# Antibody variants against a helix-turn-helix transcriptional regulator

The target was a helix-turn-helix transcriptional regulator from Hyphomicrobiales: MGKFETSRGPEEITDLSLRERECLLWVARGKSSWDIGVILGISENTVNFHMKNVMRKLNVSSRTVAAMKAVESRIIEL

The starting design was an antibody Fv: VH: QVQLVQSGAEVKKPGASVKVSCKAFGYTFTEIDIHWVRQAPGQGLEWVGWISPQAGRANYAQKFQGRVTMTRDTSISTAYMELSRLRSDDTAVYYCARDGDDVDAFAIWGQGTMVTVSS VL: DIQMTQSPSSVSASVGDRVTIACRASESIDDDLNWYQQRPGKAPQLLIYAASSLQSGVPSRFSGSGSGTDFTLTINSLQPEDFATYYCQQDFGTRWTFGGGTKLEIK

Computed backbone of the complex, before any changes:
């Protein structure tokens, strides 16, 4: 599991949950929902639910854009 | 209308198995996990496990490992929970449940299936 | 597994009262805490999700608060239909767990 770092407090920039951040980090590392489910011990449907929420919260329409925006905004670190 | 409809009450002897069904209506069955929750008479709620209908992959509460099997038949949008080597303390109402569309919590419940285990 | 401890196990109250029910997790669960109401002979019904978000159709007299390990369900101005059993539940871990329940009885 990677660590989360931001140049601003997480609460000030985003309201992503811990699970949402975990899923997003693995998406940024190129893992599928199935793979992420195995890694985190949850179902791929739960991963998809978290990523739907991430995309809504970041106001983006794809996982790739969500991951790029999160790295740019320092919500996650690769 | 989104709903989950369960099979009818069962009476079993100790040592037997029971298989409870949960048929889904009104949504794409494969996209949302089915959870099973039981409640012994006069007692609290106890999570049994989940199944992902798309992959058929399941995860069980530690207490039920080795005794429970969750399966599904996507052609009839039905999930199943089978509990083996039944004992009297398995007497309970067994519910299936799913998350809401935009809510990560059990917004939709089946009506429950009473399973009675007695000599 | 994450244990959920509810208190009190039962409470006696009158219509119009304010009631507070507590739920404590054995480790931090962020905001991944849900509340359910169960009337006798019925399946549970979702009240609150994500610690404080009110489910559609649930009266505004219900509210949830807390994060991390300590959570509270508050019912303002109790109504006759609120006499039921309430359960908290965590969905943070890989295995989910319920609290032991709190029975709310008419005084």
């Amino acid at each position: 599991m990677g660590k989360f770092e931001t140049s601003r407090g997480p609460e000030e920039i985003t309201d992503l949950s811990l699970r949402e951040r975990e899923c997003l980090l693995w998406v940024a590392r190129g893992k599928s929902s199935w793979d992420i489910g195995v890694i985190l011990g949850i179902s791929e449907n739960t991963v998809n639910f978290h990523m739907k929420n991430v995309m809504r919260k970041l106001n983006v329409s794809s996982r790739t854009v969500a991951a790029m925006k999160a790295v740019e905004s320092r919500i996650i670190e690769l | 209308q989104v709903q989950l409809v369960q099979s009818g009450a069962e009476v079993k002897k100790p040592g037997a198995s029971v298989k409870v069904s949960c048929k889904a209506f009104g949504y794409t069955f494969t996209e949302i996990d089915i959870h099973w929750v039981r409640q012994a008479p006069g007692q609290g709620l106890e999570w049994v496990g989940w199944i992902s209908p798309q992959a058929g992959r399941a995860n069980y509460a530690q207490k039920f490992q080795g005794r429970v099997t969750m399966t599904r038949d996507t052609s009839i949008s039905t999930a199943y929970m089978e509990l083996s080597r039944l004992r009297s303390d398995d007497t309970a109402v067994y519910y299936c449940a799913r998350d809401g569309d935009d809510v990560d919590a059990f917004a939709i419940w089946g009506q429950g299936t009473m399973v009675t285990v007695s000599s | 597994d994450i244990q959920m401890t509810q208190s009190p196990s039962s409470v006696s109250a009158s219509v119009g009262d304010r009631v507070t029910i507590a739920c404590r997790a054995s480790e931090s669960i962020d905001d991944d805490l849900n509340w359910y109401q169960q009337r006798p002979g019925k399946a549970p019904q979702l009240l609150i999700y994500a610690a404080s978000s009110l489910q559609s159709g649930v009266p505004s007299r219900f509210s949830g608060s807390g994060s991390g390990t300590d959570f509270t369900l508050t019912i303002n101005s109790l109504q006759p239909e609120d006499f039921a059993t309430y359960y908290c539940q965590q969905d943070f871990g890989t295995r989910w767990t319920f609290g032991g329940g709190t029975k709310l009885e008419i005084k």

All structures and binding effects described here were computed, and none was measured. Numbering is sequential along each chain. Antibody residues are marked heavy or light, and all others belong to the target.

The site centred on the target's Gly41–Ser43 loop and the helix that follows it. In the starting design, heavy Trp50 lay against Ile42 and Ser43, while heavy Thr30, Asp33, Ser52 and Arg57 made polar contacts between Ile42 and Asn45. Heavy Asp104 rested on Phe49. Light Asp30 and Phe92 covered a second patch at Leu18 and Arg19, and light Thr94 met Gly41.

## Heavy-chain contacts around the target's loop and helix

Step 1 changed heavy aspartate 33 to threonine and light glycine 93 to arginine, and computed binding went down sharply. Heavy Asp33 had hydrogen-bonded to Ser43 and Asn45, whereas light Gly93 only grazed Arg19. The variant had no reliable bound structure. Losing the carboxylate or bringing a positive charge near Arg19 could each have been responsible.

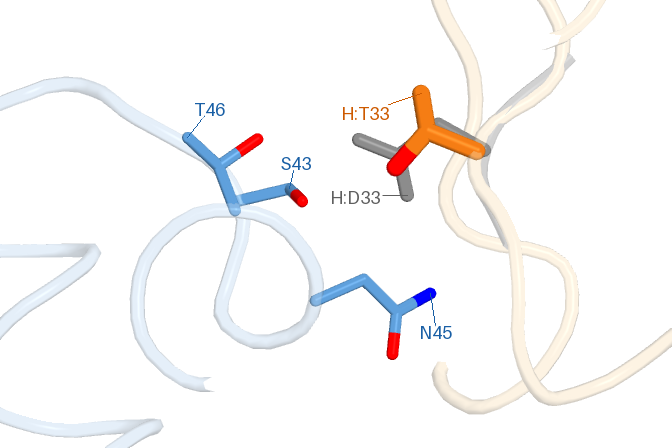
Heavy aspartate 33 (gray) to threonine (orange), overlaid on the earlier pose, with target Ser43, Asn45 and Thr46 in blue. These views use one predicted model apiece and draw its polar contacts as dashes; a bond that most other predictions lack is treated as absent in the text.

Step 2, heavy isoleucine 32 to asparagine with heavy tryptophan 50 to threonine, scored far below the working design. Heavy Ile32 had been marginal to Asn45, but the heavy Trp50 ring had covered Ile42 and Ser43. Threonine offers much less surface, a plausible cause, although the new contacts could not be modelled with confidence.

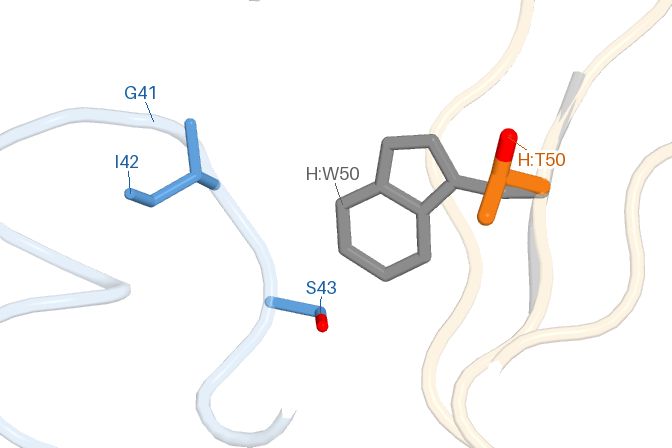
Heavy tryptophan 50 to threonine, overlaid on the earlier pose near target Gly41, Ile42 and Ser43.

In step 3, heavy glutamate 31 to asparagine and heavy aspartate 102 to leucine gave a much lower predicted affinity. The original residues had only brushed Asn45 and Phe49, respectively, and the variant's placement was uncertain. Both edits removed negative charge, but the contacts did not explain so large a drop.

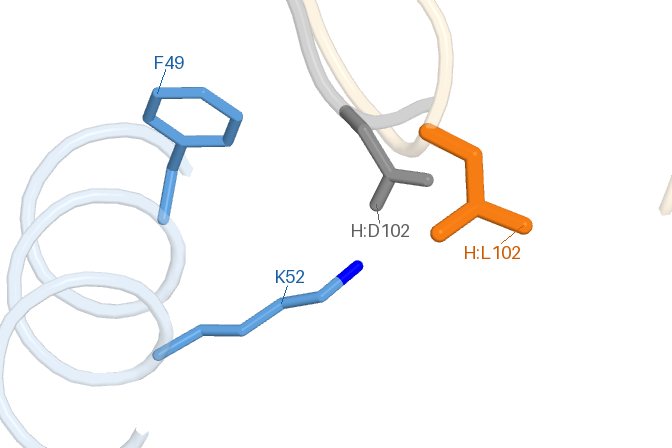
Heavy aspartate 102 to leucine, overlaid on the earlier pose near target Phe49 and Lys52.

Step 4 paired heavy isoleucine 32 to threonine with heavy tryptophan 50 to histidine and was expected to reduce affinity greatly. No dependable pose emerged. Histidine is aromatic but smaller and more polar than tryptophan, so it may have covered Ile42 and Ser43 poorly. As in step 2, a contribution from heavy position 32 could not be excluded.

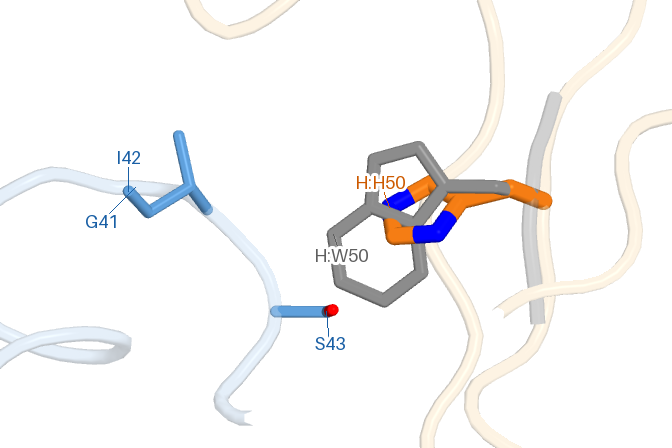
Heavy tryptophan 50 to histidine, overlaid on the earlier pose near target Gly41, Ile42 and Ser43.

Heavy arginine 57 to methionine, the only edit in step 5, sent computed binding far down. The arginine had donated a hydrogen bond to the Ile42 backbone and formed a salt bridge with Glu44. Methionine is also long and flexible but can do neither, which probably explains why the variant could not be placed reliably.

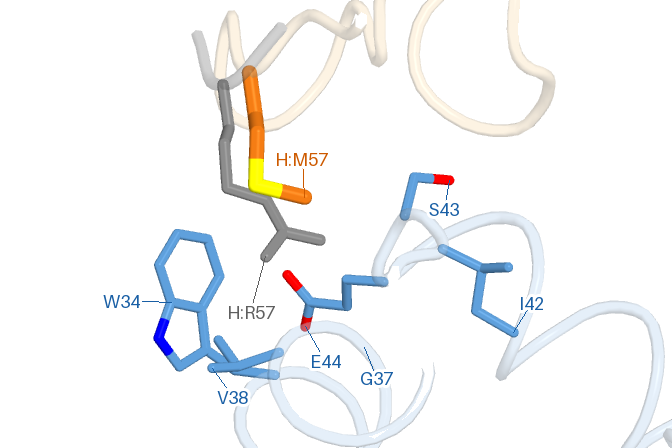
Heavy arginine 57 to methionine, with target residues including Trp34, Ile42 and Glu44.

## Heavy CDR3 at the edge of the site

With heavy aspartate 101 to lysine in step 6, predicted affinity was lower. The aspartate had no consistent contact with the target, and the variant's pose was uncertain. The charge reversal may have disturbed the loop or its electrostatics, but no direct contact accounted for the result.

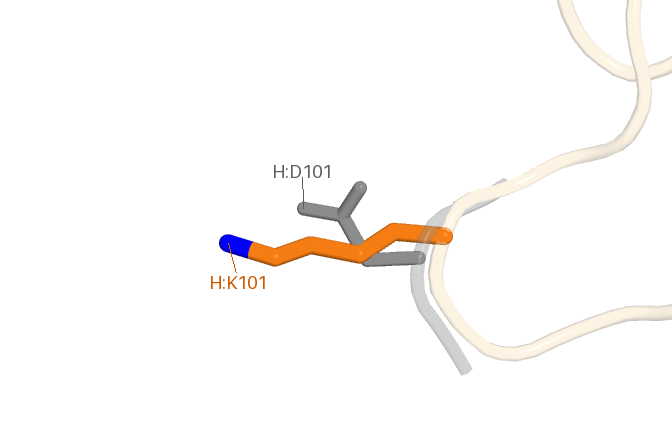
Heavy aspartate 101 to lysine, with no target residue near enough to be drawn.

Step 7 changed heavy valine 103 to glutamate and scored far below the working design. The valine had made only glancing contact with Phe49, and the variant gave no trustworthy complex. A carboxylate may be costly to shield from water beside an aromatic surface. The starting sequence remained the working design.

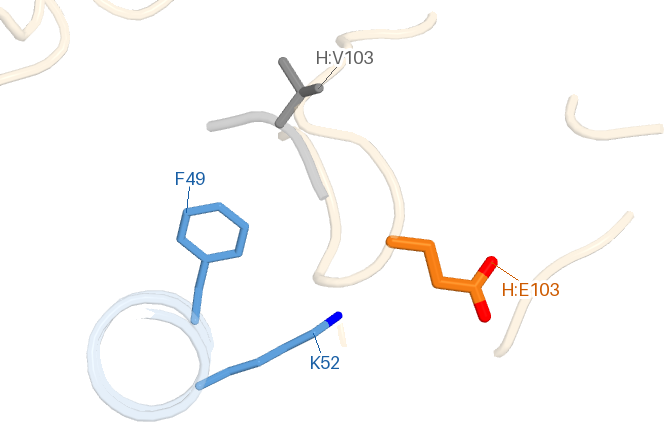
Heavy valine 103 to glutamate, overlaid on the earlier pose near target Phe49 and Lys52.

## The target helix from Glu44 to Phe49

In step 8, heavy alanine 55 to serine made computed binding go up. Alanine had scarcely reached Glu44, whereas serine hydrogen-bonded to it through both side-chain and backbone interactions. Nearby, heavy Gln54 gained a hydrogen bond to Asn45 and heavy Arg57 settled against Trp34, although light Asp30 lost its bond to the Leu18 backbone. A small hydroxyl donor appeared to suit this polar spot, and the edit was carried forward.

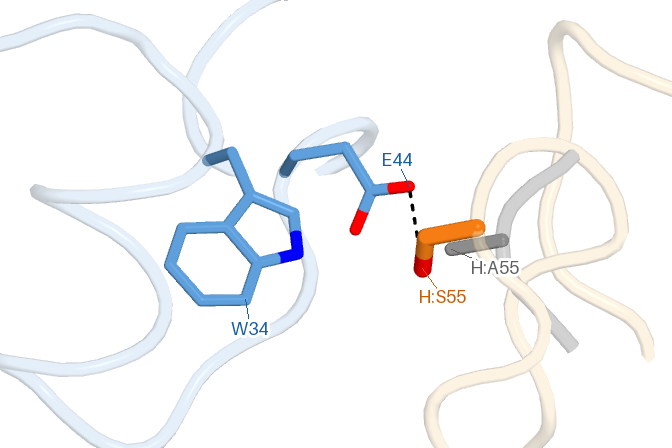
Heavy alanine 55 to serine, beside target Trp34 and Glu44.

Step 9 combined heavy serine 52 to arginine with heavy aspartate 104 to threonine, and predicted affinity was much lower. Heavy Ser52 had hydrogen-bonded to Glu44 and Asn45, and heavy Asp104 had lain against Phe49. Arginine may have been too bulky for the serine's place, but with paired edits and an unreliable pose, the cause stayed open.

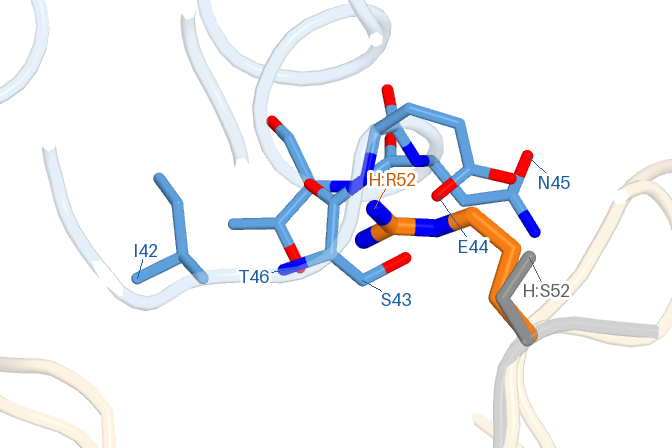
Heavy serine 52 to arginine, overlaid on the earlier pose near target Ile42 through Thr46.

Heavy aspartate 104 to serine, tried alone in step 10, was expected to reduce affinity. Both side chains contacted Phe49, so no lost partner explained the decline. The smaller serine may simply have covered less of the ring. The working design was unchanged.

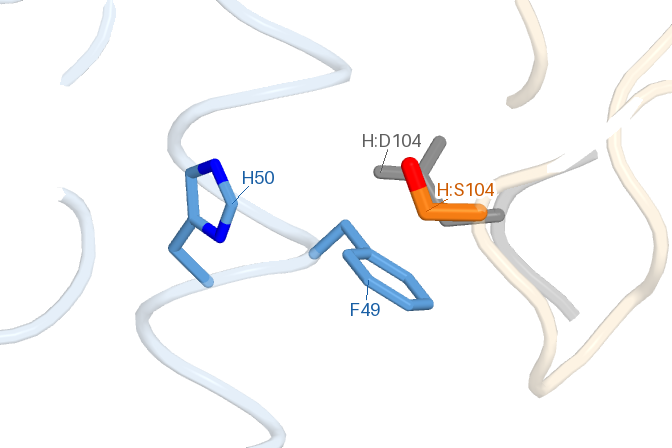
Heavy aspartate 104 to serine, beside target Phe49 and His50.

Step 11 changed heavy aspartate 99 to tryptophan, and predicted affinity was higher. The aspartate had made no stable target contact, whereas the indole reached Thr46 and Phe49. Light Asp30 also recovered its hydrogen bond to the Leu18 backbone. The large ring probably buried nonpolar surface that had been left open, and heavy Trp99 joined the working design.

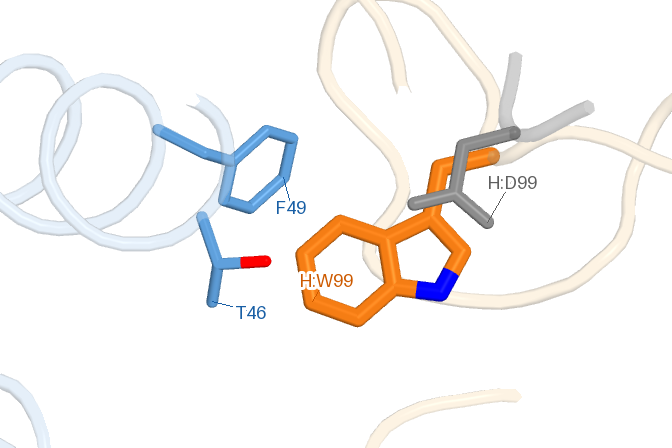
Heavy aspartate 99 to tryptophan, beside target Thr46 and Phe49.

## Target Asn45 and the light-chain patch

After heavy threonine 30 to arginine in step 12, computed binding stayed about level. Either residue hydrogen-bonded to Asn45 through its backbone, which likely made the side chain unimportant. A backbone hydrogen bond from heavy Asp101 to Lys52, present by then in the working design, was lost without evident net cost. The edit was not kept.

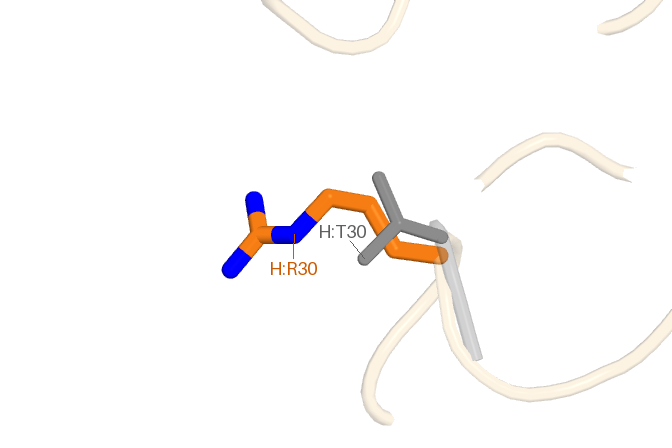
Heavy threonine 30 to arginine, with no target residue near enough to be drawn.

Step 13, heavy glutamine 54 to tyrosine with light phenylalanine 92 to leucine, scored below the working design. Heavy Tyr54 still touched Glu44 but lacked the glutamine's hydrogen bond to Asn45. Light Leu92 kept the Leu18 contact and the backbone hydrogen bond to Arg19 but no longer lay against that arginine. Light Asp30 also lost its bond to Leu18. Either edit could have caused the decline, and both were dropped.

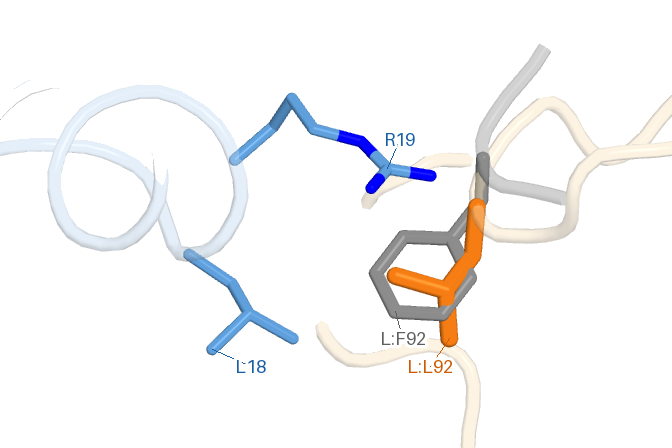
Light phenylalanine 92 to leucine, beside target Leu18 and Arg19.

## Heavy CDR2 and CDR3 at target Trp34, Glu44 and Phe49

Step 14 paired heavy serine 55 to aspartate with heavy aspartate 104 to isoleucine and was expected to enhance affinity. Heavy Asp55 gave up the serine's bonds to Glu44 and hydrogen-bonded to Trp34, while sitting close to the like charge of Glu44. Heavy Ile104 kept the Phe49 contact with a hydrophobic side chain, plausibly a better match for the ring. Heavy Trp99 extended onto Asn45, and heavy Ser52 lost its bond to Glu44. Both edits were retained, though their contributions could not be separated.

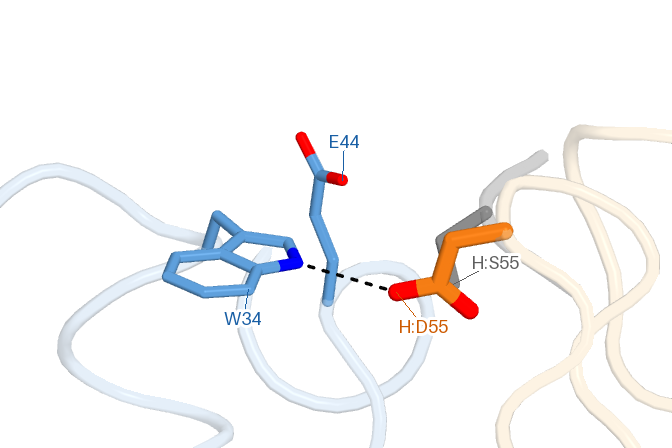
Heavy serine 55 to aspartate, beside target Trp34 and Glu44.

In step 15, heavy serine 52 to leucine brought computed binding down steeply. The serine by then only skimmed Ser43 and Asn45, while leucine pressed against Glu44 and Asn45. Heavy Ile104 also reached Thr46, and heavy Asp55 no longer sat close to Glu44, so the contacts alone did not explain the fall. Leucine may have crowded the site or buried polar groups without offering them partners. The serine was kept.

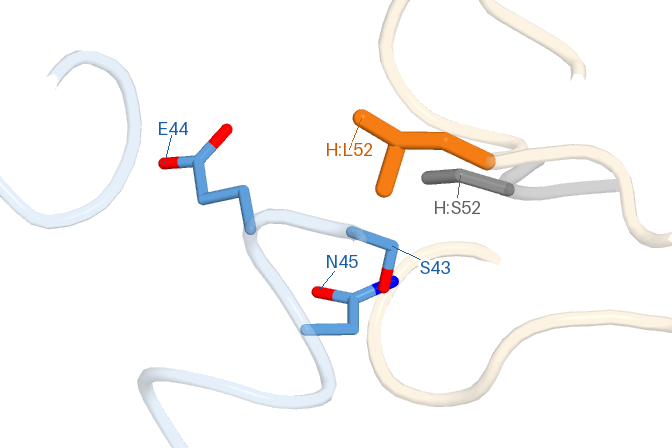
Heavy serine 52 to leucine, beside target Ser43, Glu44 and Asn45.

## The whole interface

The best design overall came from step 14. It carried heavy Asp55, Trp99 and Ile104, scored far above the start and had a confidently predicted interface.

Its sequence was: VH: QVQLVQSGAEVKKPGASVKVSCKAFGYTFTEIDIHWVRQAPGQGLEWVGWISPQDGRANYAQKFQGRVTMTRDTSISTAYMELSRLRSDDTAVYYCARWGDDVIAFAIWGQGTMVTVSS VL: DIQMTQSPSSVSASVGDRVTIACRASESIDDDLNWYQQRPGKAPQLLIYAASSLQSGVPSRFSGSGSGTDFTLTINSLQPEDFATYYCQQDFGTRWTFGGGTKLEIK

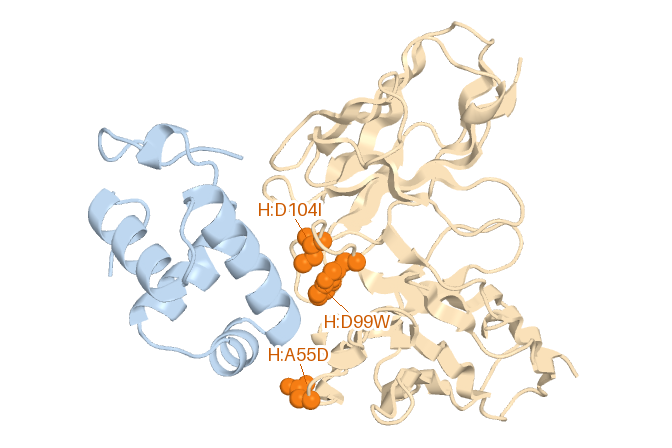
The whole final complex, with the target in pale blue, the antibody in pale orange and side chains that differ from the start as orange spheres.

The predictions favored polar partners along target Ile42 to Asn45, supplied by heavy Asp33 and Arg57, with the broad ring of heavy Trp50 over the loop. Of these three, only the arginine was tested alone. Heavy position 55 favored a short hydrogen-bonding side chain near Trp34 and Glu44. Around Thr46 and Phe49, the preference was for nonpolar bulk: tryptophan at heavy 99 and, less certainly, isoleucine at heavy 104. Light Asp30 and Phe92 held the Leu18–Arg19 patch.

The predictions also favored keeping heavy position 52 small, and they weighed against methionine at heavy 57, lysine at heavy 101, glutamate at heavy 103 and serine at heavy 104.